# A minibinder on the helix and loop of a Sulfurihydrogenibium metallophosphoesterase

The surface covered by the binder consisted mainly of a helix and the loop leading into it, on a metallophosphoesterase from Sulfurihydrogenibium. It mixed nonpolar and aromatic side chains with polar groups and exposed backbone. All structures and binding outcomes here were predicted, with no affinity measurements behind them.

Target sequence: MRIVFISDLHSNIYAVEALKKDLKKRSVDKIICLGDIVGYGANPVEVVEWVKENCDLSLRGNHDTLVSNAEPIDMHNPYTLKAAFYNSEVLEDKHKEFLRSLEKDYEDDEMVLTHDEPCIPGSMI

Starting binder, 84 residues: QNIIEARDPNPPNPKFYAEVDLDEKKIYVKDKDGDVKATLEYSLNKETERSKIFRADIGDYEVFVRLYYDKNDDINVQIYEIPQ

Modelled complex:
């Protein structure tokens, strides 16, 4: 089984396009997004829709929480808030609901995943 | 007397602060002298829209205000100013 982990797309459609090209070179069984699907980039709709359609599991990062208003975040970076404002203006309610529905972490018998740093049991590097 | 104030925690001397009137459902962005530089109307719903970010242009600054319901369903206010 080959699992590809992605993160920090930050509403950047060019990051998605580069990823698509790289995925064509691989035999991939699952794609897991570790969060920050939206953020600084200009294309939040396209990136959210791609993640929803193509990732088997997605986590919610801090930018996703801000844009979707999932929970309070202690924040000291005004440029992050500015980016969240513009992304929120472009996204539809269904996209924000998708982001809000994501968990911040994931655990099963094989792996523990967080936005910060995933851990796969038996892989201690 | 349902007023919430908030200040930008980042700069040592922020130029603006937010004053939110929960009865009127208005956000006042005020300068250091208490003069209103921007007025924003808000509508939040603790079941369907728990948070929103607002933007105002004030001279050489963009000002962003975030309102959100915390876990106790109380409104919290954040404000940040960005030179432009």
């Amino acid at each position: 089984m080959r699992i590809v982990f992605i993160s920090d797309l930050h509403s950047n459609i060019y990051a998605v396009e580069a990823l698509k090209k790289d995925l064509k070179k691989r035999s991939v069984d699952k794609i897991i997004c570790l969060g920050d699907i939206v953020g600084y980039g200009a294309n939040p709709v396209e990136v959210v829709e791609w993640v929803k359609e193509n990732c088997d599991l997605s986590l919610r990062g801090n930018h996703d929480t801000l844009v979707s208003n999932a929970e309070p975040i202690d924040m000291h970076n005004p440029y992050t808030l500015k980016a969240a404002f513009y992304n929120s203006e472009v996204l539809e309610d269904k996209h924000k609901e998708f982001l809000r529905s994501l968990e911040k972490d994931y655990e099963d018998d094989e792996m523990v995943l967080t936005h910060d740093e995933p851990c796969i049991p038996g892989s201690m590097i | 007397q349902n007023i919430i104030e908030a200040r930008d925690p980042n700069p040592p001397n922020p130029k603006f602060y937010a004053e939110v009137d929960l009865d009127e459902k208005k956000i006042y962005v005020k300068d250091k002298d208490g003069d209103v530089k921007a007025t924003l109307e808000y509508s939040l719903n603790k079941e369907t829209e728990r948070s929103k970010i607002f933007r105002a242009d004030i001279g050489d600054y963009e000002v962003f205000v975030r309102l959100y319901y915390d876990k106790n369903d109380d409104i919290n206010v954040q404000i940040y100013e960005i030179p432009q």

The binder presented strands 5, 6 and 7 to the target, whose loop ran through N69 to H76 and whose helix carried P78, Y79, L81, K82, A84, F85 and Y86. Each candidate was made from, and compared with, the best design so far, called the baseline. Mutated positions always belong to the binder.

## The helix face

The first candidate combined F to Y at position 64 with I to W at position 82, and predicted affinity was far lower. F64, on strand 6, had rested against the target's K82 and F85, and I82, on strand 7, against its P78, Y79 and K82. No reliable pose emerged. The added bulk may have crowded the helix, though neither mutation was tested alone.

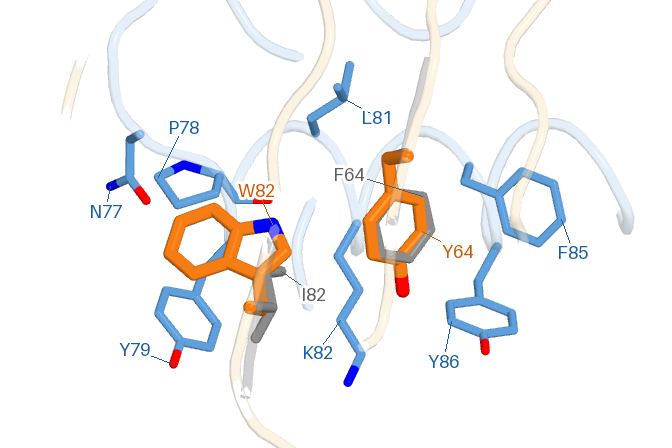
F to Y at position 64 and I to W at position 82, overlaid on the earlier pose near target P78, K82 and F85, with old side chains gray, new ones orange and target residues blue. Each close-up shows one of several predicted models, with close polar atoms joined by dashes; the description keeps to bonds found in a majority of the models.

Pairing R to N at position 55 with I to V at position 82 brought a large predicted loss. R55, on strand 5, had lain against the target's F85 and hydrogen-bonded to its Y86. Both replacements were shorter and perhaps fell short of the helix, but the placement was too uncertain to tell.

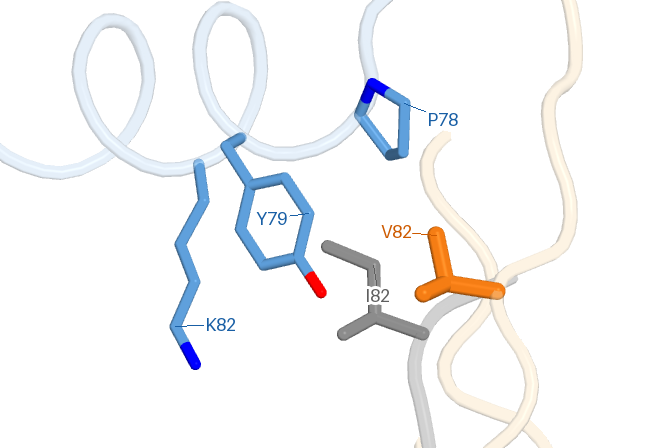
I to V at position 82, beside target P78, Y79 and K82.

With E to K at position 62, the modelled interface deteriorated severely. E62, on strand 6, had formed a salt bridge with the target's K82 and a hydrogen bond with its Y86. The model could no longer settle on a pose, plausibly because lysine put one positive charge beside another.

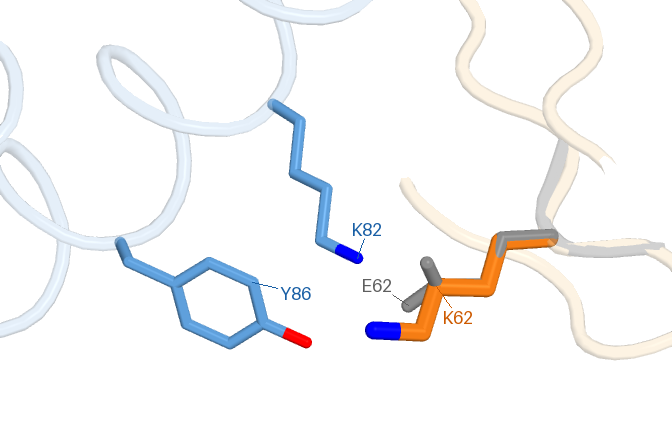
E to K at position 62, overlaid on the earlier pose by target K82 and Y86.

R to E at position 55 also lowered predicted affinity greatly, leaving no dependable pose. Arginine can lay its flat, positive end against an aromatic ring while donating a hydrogen bond. Glutamate probably could not serve the target's F85 and Y86 that way.

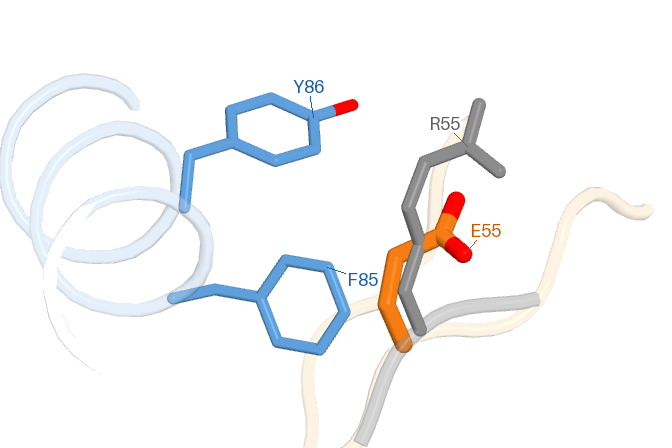
R to E at position 55, with target F85 and Y86.

## Along the target's loop

Y to E at position 68, on strand 6, gave a large predicted loss. The tyrosine had only grazed the target's P72, so its contacts did little to explain why the pose became uncertain. It may have supported the binder's own sheet.

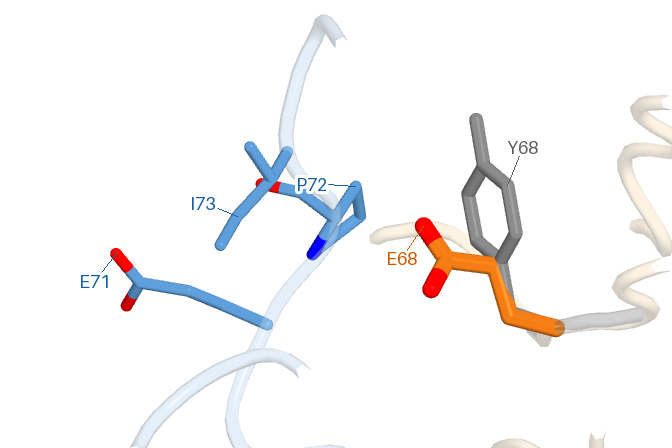
Y to E at position 68, overlaid on the earlier pose near target E71, P72 and I73.

Predicted affinity was lower after P to Q at position 9, in a binder loop. Proline had brushed the target's H76, whereas glutamine made no consistent contact. Losing proline's rigidity may have loosened the loop. The starting design remained the baseline.

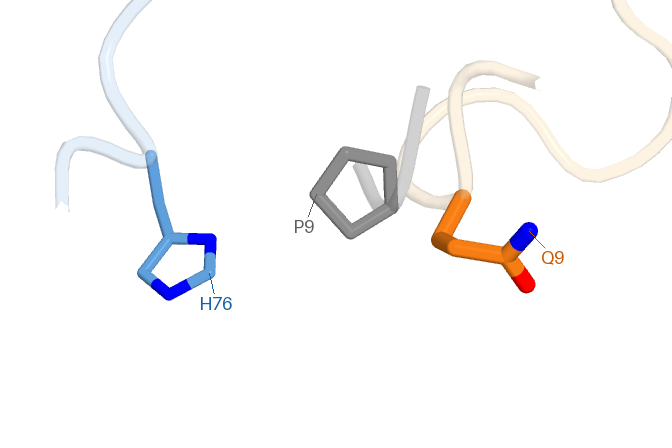
P to Q at position 9, near target H76.

K to R at position 52 together with Q to E at position 78 produced a large predicted gain. On strand 5, R52 settled against the target's N69, which lysine had scarcely reached. On strand 7, E78 hydrogen-bonded to the target's H76, replacing glutamine's faint contact with M75. The binder's E49 and R50 also engaged N69, the latter backbone to backbone, although some packing elsewhere was lost. A better grip on the loop was the likely cause, but the credit could not be divided. Both mutations entered the baseline.

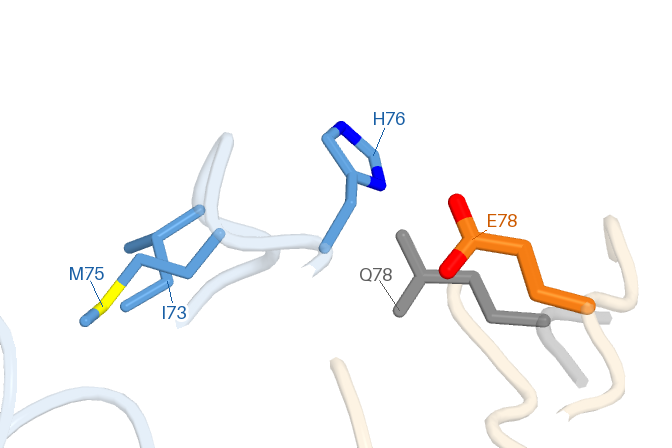
Q to E at position 78, with target I73, M75 and H76.

The modelled interface improved with R to W at position 66, on strand 6. In the baseline, arginine had hydrogen-bonded to the backbone of the target's I73 and M75. Tryptophan instead nestled among the target's L66, P72, I73 and L81, suggesting that covering this nonpolar patch was worth more than those bonds. The binder's S51 gained a backbone hydrogen bond to N69, while its Y80 lost a hydrogen bond to H76. W66 was carried forward.

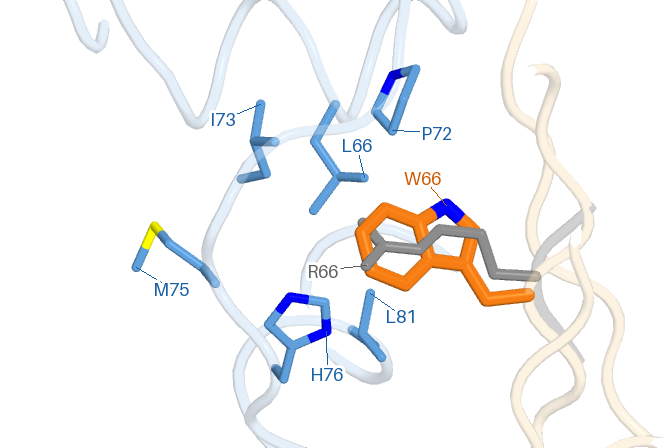
R to W at position 66, among target L66, P72, I73 and L81.

Y to I at position 68 plus Y to V at position 80 left predicted affinity much lower. Isoleucine kept tyrosine's contact with the target's P72. Valine, on strand 7, still met the target's P78 and L81 but no longer H76, and the binder's S51 lost much of its hold on the loop. The larger rings may jointly have kept that loop seated.

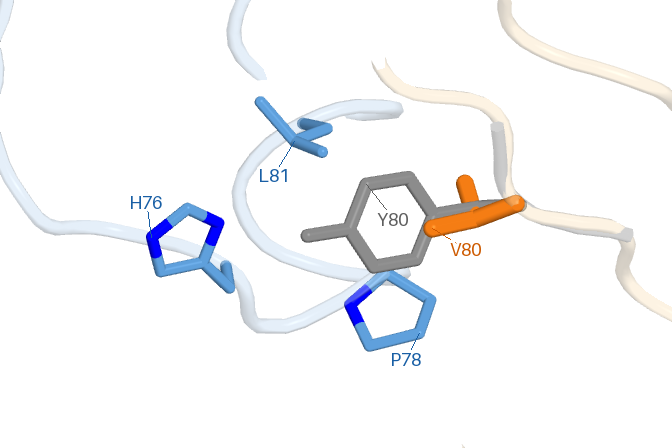
Y to V at position 80, facing target H76, P78 and L81.

A large predicted loss followed F to W at position 54 with E to L at position 78. Either ring at 54, on strand 5, only skimmed the target's F85. Leucine could not make glutamate's hydrogen bond to the target's H76, and the binder's E49 and R50 let go of N69. The lost polar contact was a plausible cause, though tryptophan may have contributed.

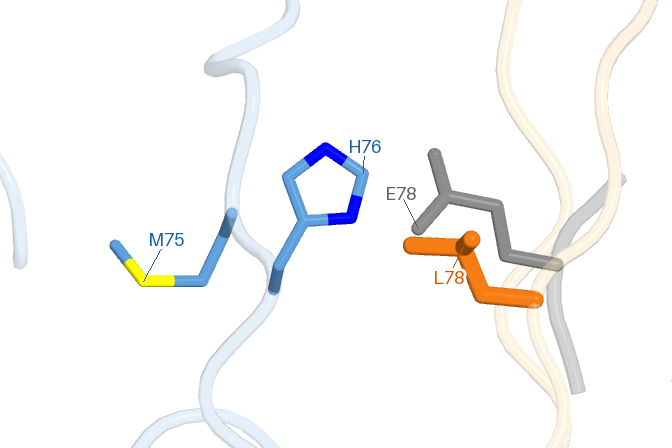
E to L at position 78, near target M75 and H76.

## Across the binder's sheet

The modelled interface deteriorated sharply with I to L at position 53 and E to S at position 62, and no credible pose remained. I53, on strand 5, had fitted among the target's L66, L81, A84 and F85. Leucine changed that shape, while serine removed the charge facing the target's K82. Either could have been responsible.

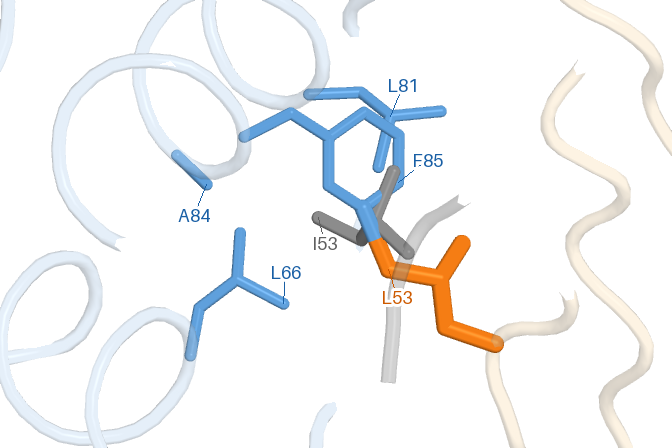
I to L at position 53, among target L66, L81, A84 and F85.

S to H at position 51, on strand 5, resulted in a predicted loss. Serine had paired backbones with the target's N69 and lain against its E71 and P72. Histidine added hydrogen bonds to the backbone of the target's L66 and E71, but the N69 pairing disappeared. The binder's I53 and W66 also lost contact with L66, and its E78 lost the bond to H76. The larger side chain seemed to gain contacts at its neighbours' expense.

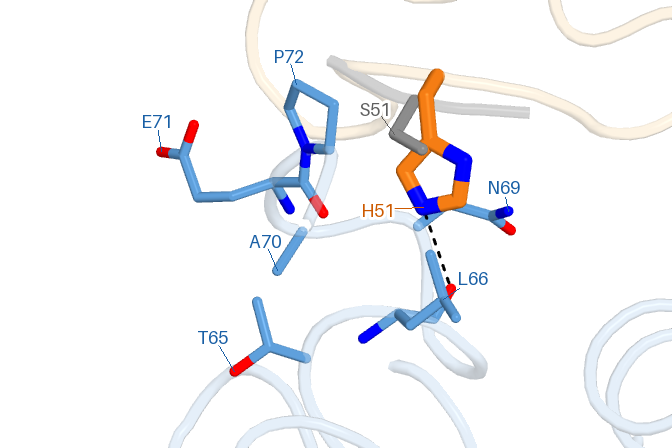
S to H at position 51, with target L66, N69, E71 and P72.

Predicted affinity was essentially unchanged by E to D at position 62. The shorter aspartate hardly reached the target's K82 and Y86, giving up the salt bridge and hydrogen bond. Set beside the lysine result, this suggested that negative charge mattered more than exact bonding geometry. The baseline kept E62.

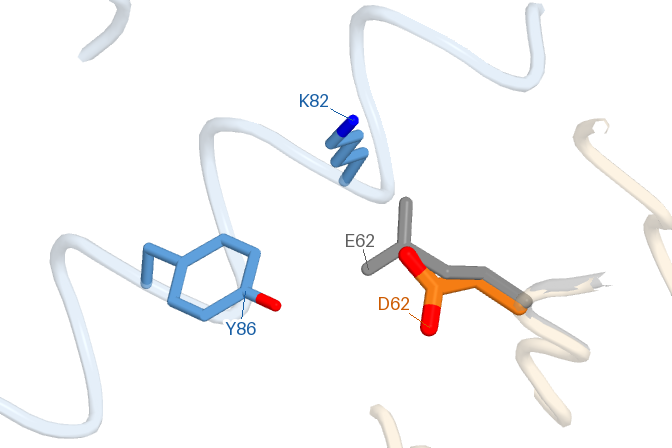
E to D at position 62, beside target K82 and Y86.

Combining F to W at position 64 with E to D at position 78 caused a large predicted loss. The binder adopted a different pose. Tryptophan left the target's K82 to lie on its F85, Y86 and E89, while aspartate lost the bond to H76 and only brushed N69. Extra bulk, shorter reach or both may have driven the move.

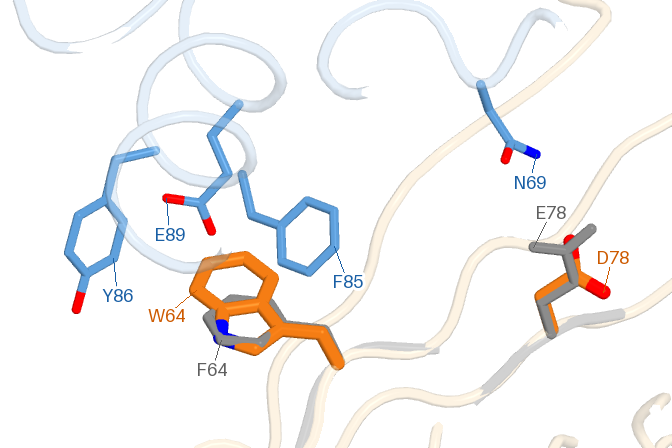
F to W at position 64 and E to D at position 78, with the old binder overlaid on the new pose near target N69, F85, Y86 and E89.

## Strand 5 and the loop before it

E to K at position 49, in a binder loop, made predicted affinity far lower. Glutamate had rested on the target's N69. With lysine, the binder sat differently, and position 49 formed a backbone hydrogen bond to the target's D93. The reversed charge may have favored this other placement.

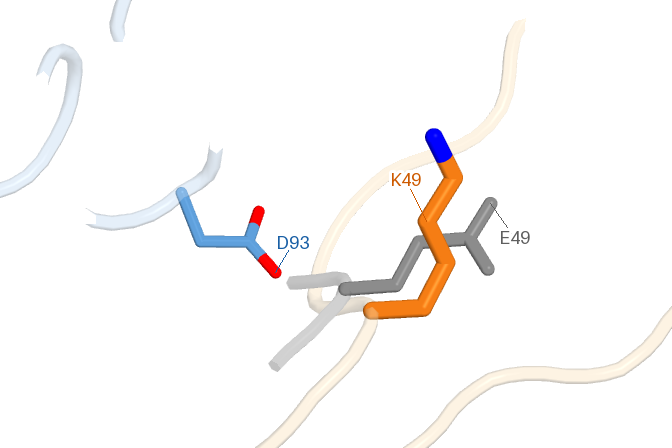
E to K at position 49, with the old binder overlaid on the new pose by target D93.

For R to E at both positions 50 and 55, the predicted loss was large and the pose unresolved. R50, in the loop, had paired backbones with the target's N69 and leaned on its E71, which glutamate might repel. However, E55 alone had been very damaging in the starting design, so the effect of position 50 remained unclear.

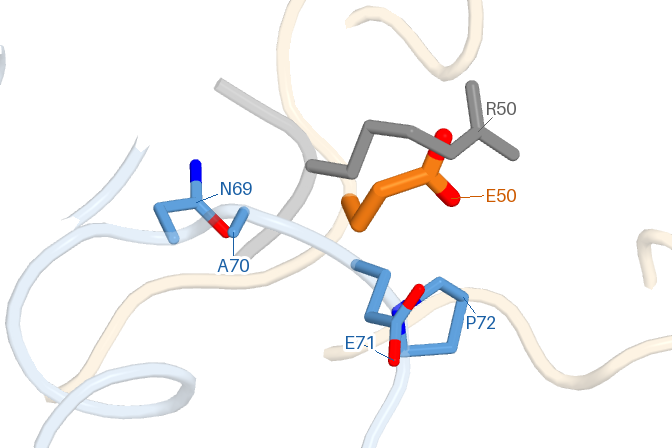
R to E at position 50, along target N69, A70, E71 and P72.

After E to R at position 49, the modelled interface deteriorated greatly. Arginine found no stable partner in place of the target's N69. The binder's R50 and S51 both lost their backbone pairing with N69, although S51 gained a different hydrogen bond to it. As with lysine, a positive charge here appeared to unsettle the loop contacts.

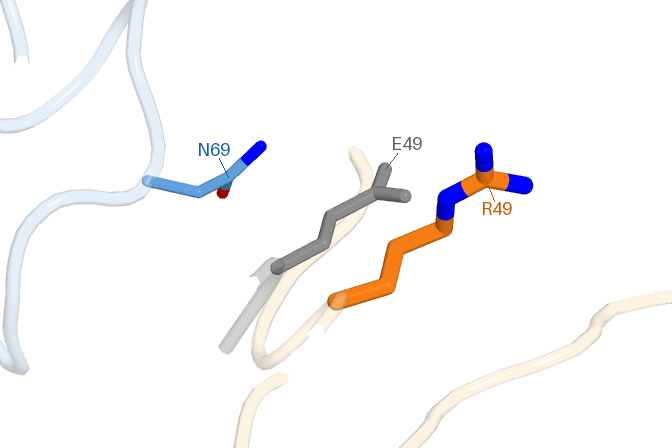
E to R at position 49, near target N69.

I to Y at position 53 with F to L at position 64 lowered predicted affinity steeply, and the binder could not be placed with confidence. Tyrosine may have overfilled the space by the target's L81 and A84, while leucine removed the ring against its K82 and F85. Their effects could not be separated.

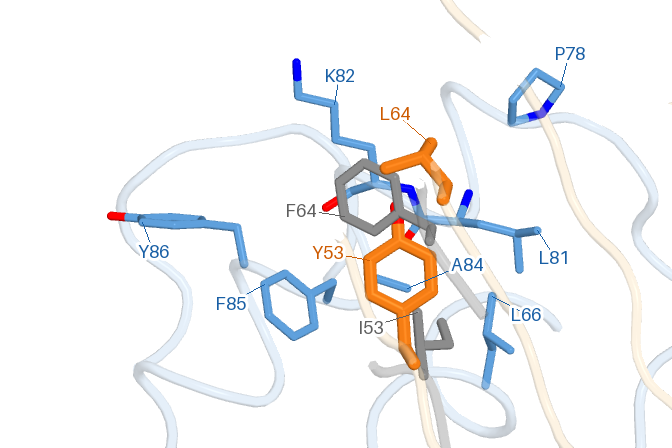
I to Y at position 53 and F to L at position 64, facing target L81, K82, A84 and F85.

## What the target asks of a binder

The best design carried K to R at position 52, Q to E at position 78 and R to W at position 66. Its interface was modelled with confidence, and its predicted affinity was far higher than at the start.

Its sequence: QNIIEARDPNPPNPKFYAEVDLDEKKIYVKDKDGDVKATLEYSLNKETERSRIFRADIGDYEVFVWLYYDKNDDINVEIYEIPQ

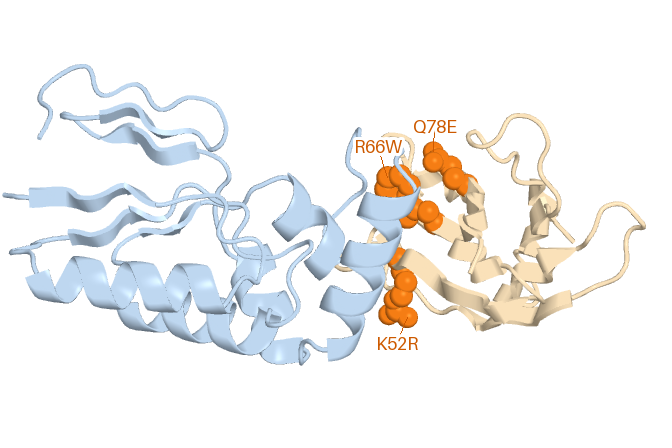
The whole final complex, with the target pale blue, the binder pale orange and side chains that differ from the start as orange spheres.

The predictions favored a nonpolar centre, with the binder's W66 covering the patch around the target's L66, P72, I73 and L81. Binder I53, F64, Y80 and I82 lined the helix. No replacement of these helped, although each was changed only alongside another mutation.

At the helix's polar edge, the predictions favored arginine at binder position 55 and an acidic residue at 62. Along the target's loop, they favored glutamate at 49, a small serine at 51, tyrosine at 68 and backbone pairing of positions 50 and 51 with N69. R52 and E78 were supported as a pair, with E78 bonding to the target's H76, and proline was preferred to glutamine at 9.

The predictions argued against positive charge at binder positions 49 or 62, glutamate at 55 or 68, and added bulk at 51, even when it made new contacts.